Side-chain replacements in a minibinder against a DUF3107 family protein

The target was a DUF3107 family protein from an Actinomycetes bacterium, or possibly one domain of it. The site lay along its β-strands and neighbouring loops and helical residues. The binder was a helical protein of 92 residues.

Target sequence: MATKKSAETSRIEIRVSVTDSAREIVLESDTTRDEIIAAMNVAMNENSPLILTDHRGRQVIIPASKIGFVEITPPTERKVGFATL

Starting binder: SEAARARRRALAEEVIRLYNEQGIGGLEGVSAEEFVDMLESMSRRSLERFRELTREQRRAVRRRRGSREDRELEEDYAVLEELLDEALRARQ

This is the structural model for those sequences.
Amino acid sequence: MATKKSAETSRIEIRVSVTDSAREIVLESDTTRDEIIAAMNVAMNENSPLILTDHRGRQVIIPASKIGFVEITPPTERKVGFATL
Amino acid sequence: SEAARARRRALAEEVIRLYNEQGIGGLEGVSAEEFVDMLESMSRRSLERFRELTREQRRAVRRRRGSREDRELEEDYAVLEELLDEALRARQ
């Protein structure tokens, strides 16, 4: 029905679990949730790498065989206007 | 050919080194041989999409009129783009 907008946020957080590694890859990205889901589907269906771009413009390349899970979280960042007071 | 694959392996070694130096994961523990094998297993369409994404990001970084970091990133993408070009040529 009505969708609560997040107009105050422009960046999402992506967390990727990599098999054979205890470390997770955490990046902030300007892409959309739908674009990331589409990239995941291509990677899994075609056994091709998951390619993500962070907010600094850097590609992160994750071979399909190393993807454990992908978590997409909207940021909680607020607009600067409140901080000036 | 053997020589063409050796060239792709050398480019892959460079791409992996550059990405590991930046500290961004995904390629940690990936050998040049594994990276080339991955590229060989991809469809032509997927390789073309990978190359187009790399070209677009390289172009975007160039438009930022960037710092030294932006120029280094553009150069890293140039190496990756060359590798992807070689991989696509091998699909003849």

All structures were computed, and effects on binding were inferred from these models rather than measured. Each variant was built on, and compared with, the best design up to that point, called the working design.

1. T54Y was predicted to diminish binding greatly. T54, in the binder's third helix, had hydrogen-bonded to target Q59, and the variant had no reliable bound model. The much larger tyrosine may not have fitted where a short hydroxyl side chain did.

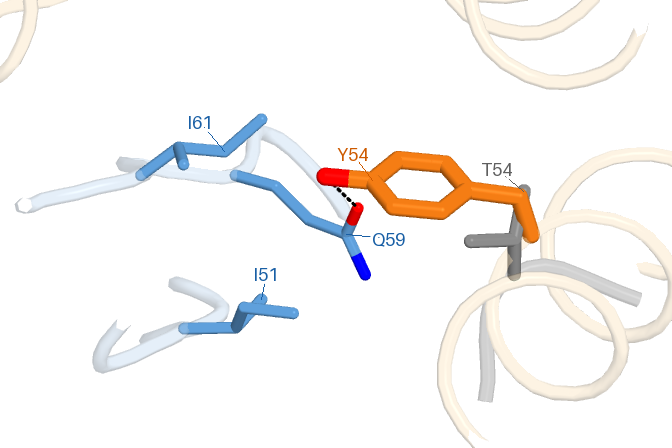
Binder replacement T54Y beside target I51, Q59 and I61, with the old side chain gray, the new one orange and target residues blue. In every panel, a dashed line is a polar contact in that particular model; the text counts only contacts that most of the models share.

2. With Y19N, G25M, Q57H and Y77D, predicted binding was essentially unchanged. N19, in the first helix, lost the tyrosine's packing on target Q59 and I61. D77, in the fourth, lost hydrogen bonds to the backbone of target G57 and Q59, while H57 kept its bond to target G57. A new backbone-to-backbone hydrogen bond between loop residue M25 and target I61 may have offset the losses.

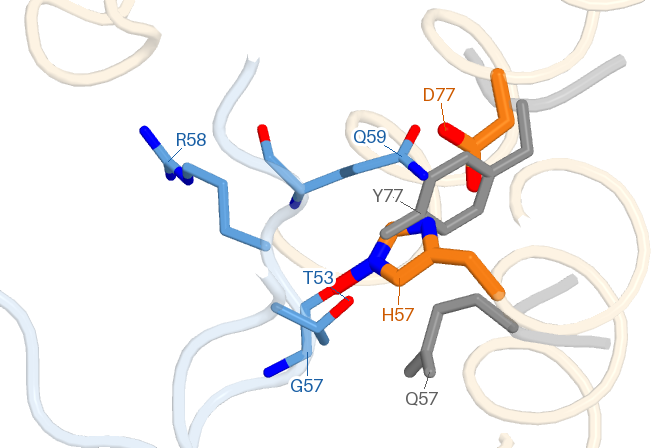
Q57H and Y77D near target T53, G57, R58 and Q59.

3. L27F reduced predicted binding. This loop residue packed against target I61 both before and after, but binder Q22 lost its contact with target R58, and binder Q57 its hydrogen bond to target G57. The rigid ring possibly shifted the fit, despite remaining hydrophobic.

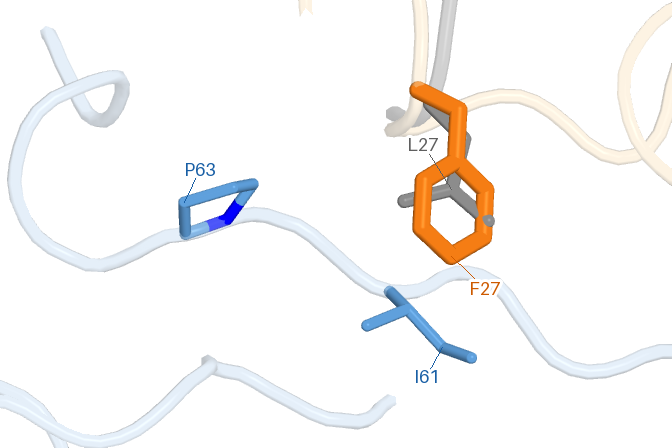
L27F beside target I61 and P63.

4. Y19M, M38V, L73E and L80M together sharply reduced predicted binding, and no dependable complex emerged. M38, in the second helix, had rested on target P49 and P63, and L73, in the fourth, on target G57 and R58. Shortening the former and charging the latter could each have disrupted packing, but their effects could not be separated.

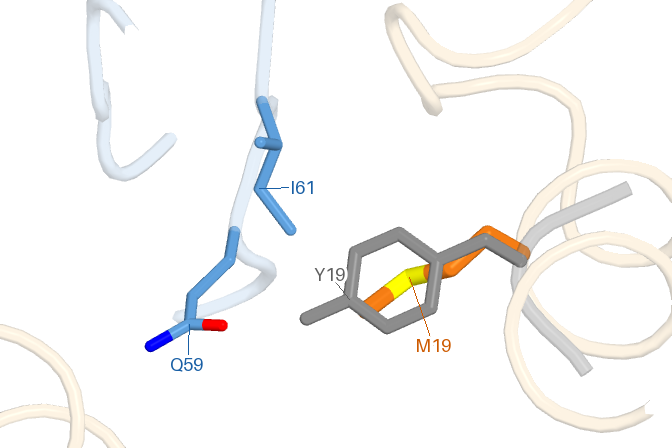
Y19M near target Q59 and I61.

5. I24D left predicted binding about the same. The loop isoleucine had packed on target R58 and V60, whereas aspartate only grazed them and formed no salt bridge with the arginine. That hydrophobic contact therefore appeared dispensable in this design.

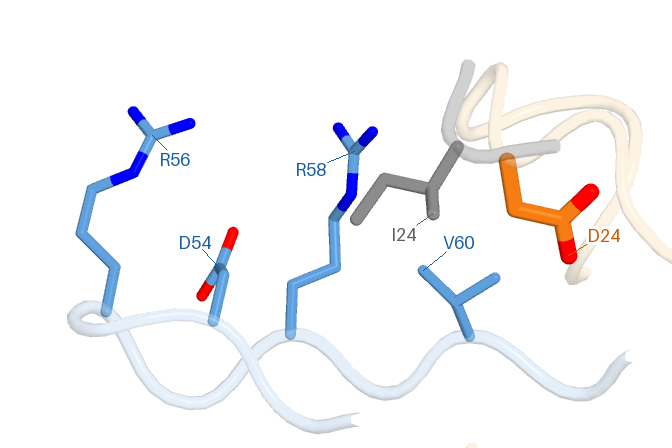
I24D near target D54, R56, R58 and V60.

6. G25P, E28D, Q57A and L80Q were jointly predicted to boost binding, and this variant became the working design. P25 packed on target R23 and I25, where glycine had made little contact, and may also have stiffened the loop. Residue 28 exchanged a salt bridge with target R23 for a backbone hydrogen bond with target K66. A57 gave up the glutamine's packing and hydrogen bond at target G57. Q80, in the fourth helix, hydrogen-bonded to target Q59, which leucine could not do, and binder S43 gained a bond to target E46. No single replacement could be credited.

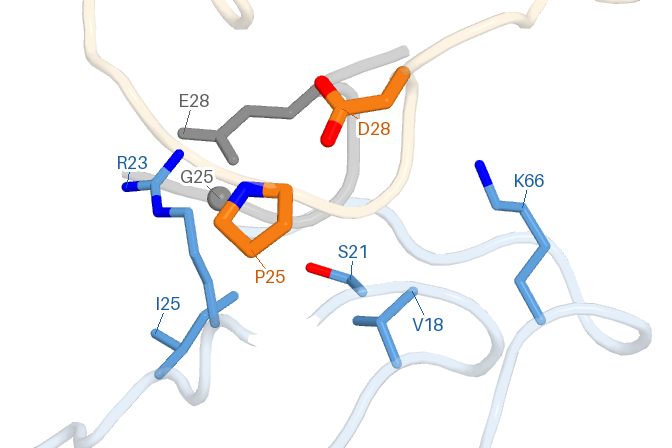
G25P and E28D near target V18, S21, R23, I25 and K66.

7. Y19E, L53A, E69Q and L73I had no appreciable effect on predicted binding. E19 still lay against target I61, but A53, in the third helix, largely withdrew from target I51, and neither Q69 nor I73 held a contact with target R58. Binder I24 regained packing on that arginine and P25 reached target S21, perhaps in compensation.

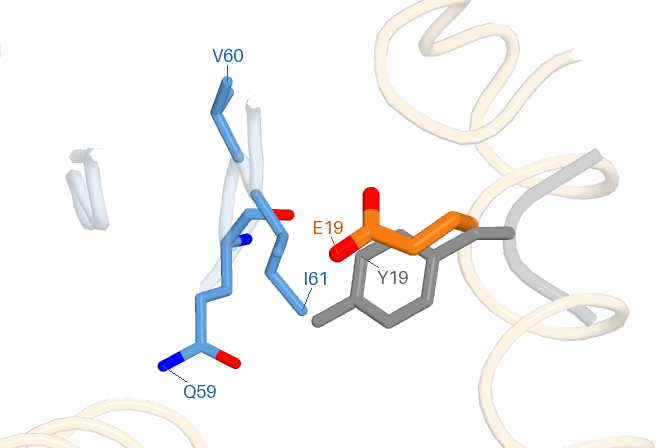
Y19E near target Q59, V60 and I61.

8. For M38L, T54Q, A57L and V61E, predicted binding was greatly reduced, with no trustworthy model of the complex. The set altered the methionine lying on target P49 and P63, enlarged two third-helix residues near target Q59, and placed a charge where binder V61 had packed on target G57. Crowding was plausible, but the cause remained unresolved.

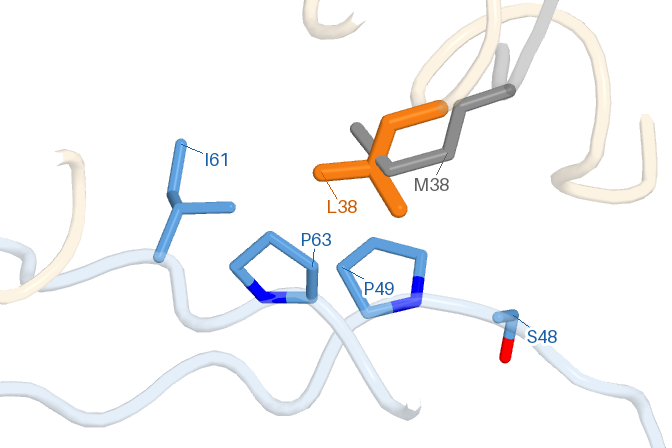
M38L near target S48, P49, I61 and P63.

9. M38I, A57N, L73Y and Y77G were predicted to diminish binding. I38 retained contact with target P49 and P63, N57 hydrogen-bonded to the backbone of target G57, and Y73 packed on target G57 and R58. G77, however, lost all of the tyrosine's packing and hydrogen bonds at target G57 and Q59, and glycine tends to destabilize helices. This was a possible cause, although variant 2 had tolerated losing the tyrosine alongside different replacements.

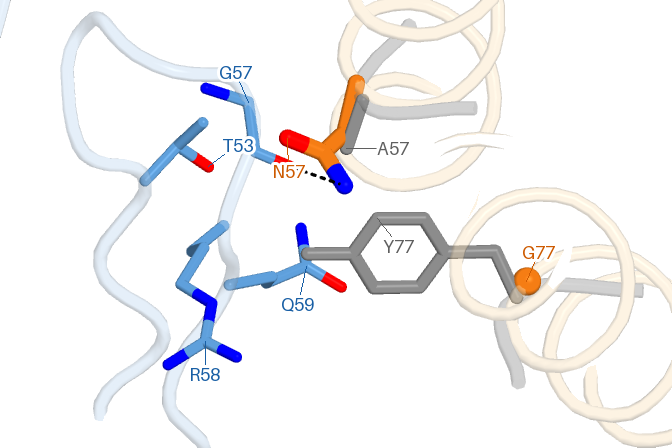
A57N and Y77G near target T53, G57, R58 and Q59.

10. L27A caused a large reduction in predicted binding. Leucine had packed on target I61 and P63, and with alanine the binder could not be placed reliably. A methyl group was probably too short to cover this hydrophobic patch.

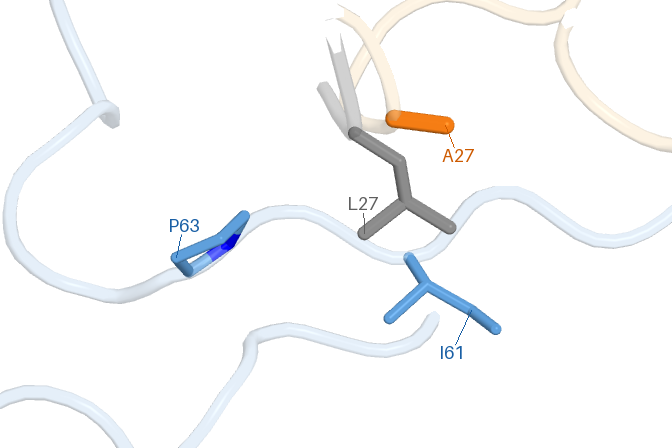
L27A near target I61 and P63, with the variant laid onto the earlier design's pose.

11. Predicted binding was unchanged by Y19I. Isoleucine only brushed target I61, on which the tyrosine had packed, suggesting that the ring was not needed. Elsewhere, binder I24 and V30 gained packing, while D28 and S43 lost their hydrogen bonds to the target.

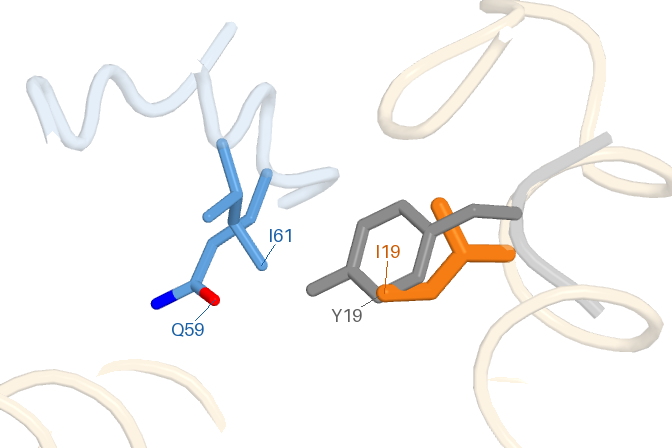
Y19I near target Q59 and I61, with the old binder laid onto the new pose.

12. Y19R made little difference to predicted binding. Arginine kept the packing on target I61 and added a hydrogen bond to the backbone of target Q59. Loss of the bonds from binder D28 to target K66 and binder S43 to target E46 may have cancelled any gain.

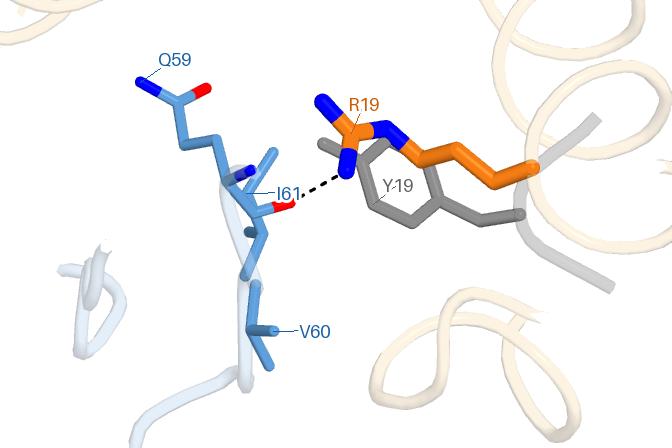
Y19R near target Q59, V60 and I61.

13. L27Q was predicted to diminish binding severely. Glutamine hydrogen-bonded to the backbone of target I61 but no longer packed on I61 or P63. A polar bond was apparently a poor substitute for burying this nonpolar surface.

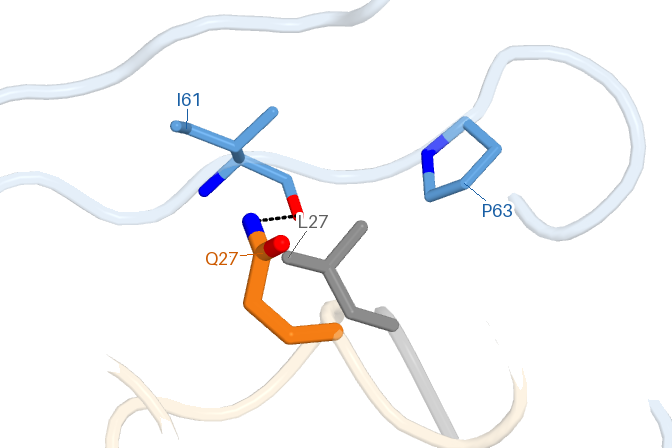
L27Q beside target I61 and P63.

14. The combination of P25G, F50A, V61A and E69R greatly reduced predicted binding and yielded no credible bound structure. It removed the proline that lay on target R23 and I25, the third-helix ring that covered target I51 and I61, and the valine against target G57. It also put a positive charge near target R58. The combined loss of packing was a likely explanation, though no replacement was tested alone.

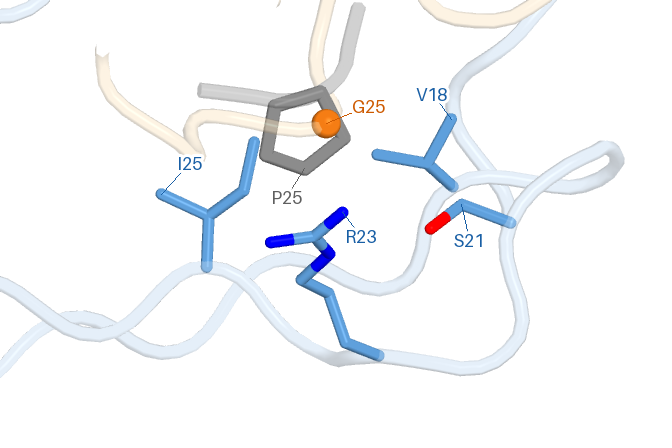
P25G near target V18, S21, R23 and I25.

15. Y19K improved predicted binding and was carried into the working design. Lysine made only glancing contact with target Q59 and I61. Elsewhere, binder I24 gained packing on target R58, P25 on target V60 and F50 on target P49, while D28 and S43 lost their hydrogen bonds. The benefit may have been indirect, and the contacts did not fully explain why lysine outperformed isoleucine and arginine.

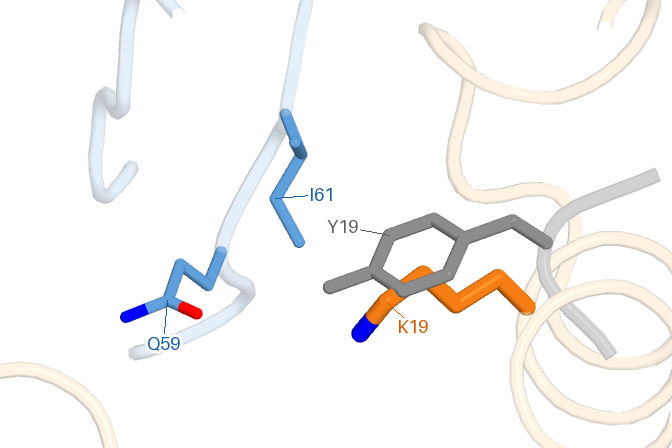
Y19K near target Q59 and I61.

16. With E40D, predicted binding stayed much the same. Neither residue at this second-helix position made a lasting contact with the target, and the charge was conserved. Binder F50 lost its packing on target P49 without evident cost.

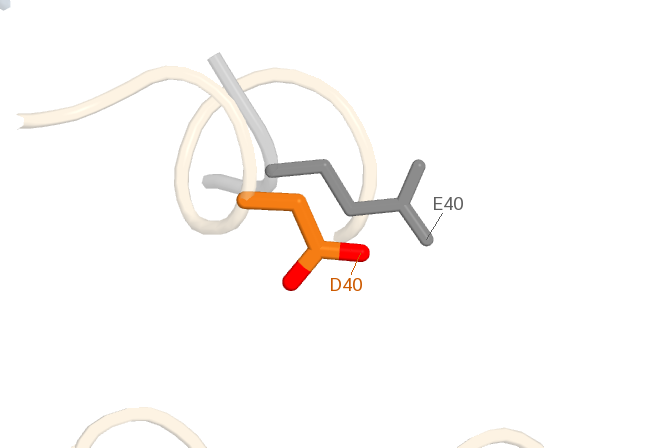
E40D, with no target residue close enough to be drawn.

The best design overall was variant 15, carrying Y19K, G25P, E28D, Q57A and L80Q. Its interface was modelled with confidence, and its predicted binding was greatly improved over the start.

Final binder: SEAARARRRALAEEVIRLKNEQGIPGLDGVSAEEFVDMLESMSRRSLERFRELTREARRAVRRRRGSREDRELEEDYAVQEELLDEALRARQ

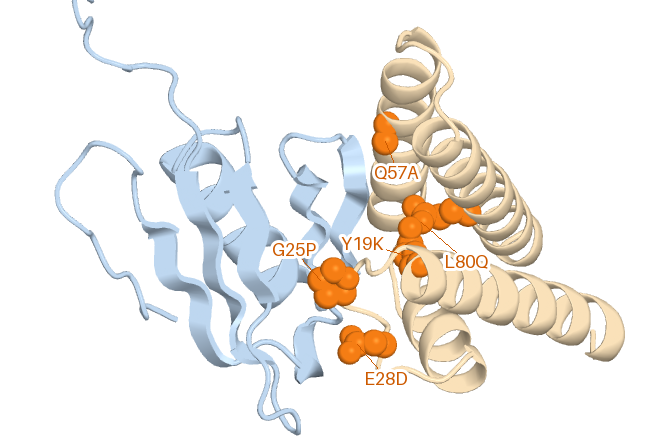
The final complex, with the target pale blue, the binder pale orange and side chains that differ from the start as orange spheres.

The predictions favored hydrophobic cover over target P49, I51, I61 and P63. The clearest preference was for leucine at binder position 27, where smaller, polar and aromatic replacements all reduced predicted binding. Binder M38 and F50 shared this surface, and variants changing either fared worse, though always with other replacements present. Binder I24 and P25 extended the packing to target I25, R58 and V60.

The polar parts of the site were met by hydrogen-bonding side chains: binder Y77 at the backbone of target G57 and Q59, binder Q80 at target Q59, and binder S46 and R49 at target E46. Binder positions 19, 24 and 40 tolerated change, with lysine preferred at 19. The predictions argued against a bulky ring at position 54, and against trading hydrophobic packing at target I61 for a hydrogen bond from position 27.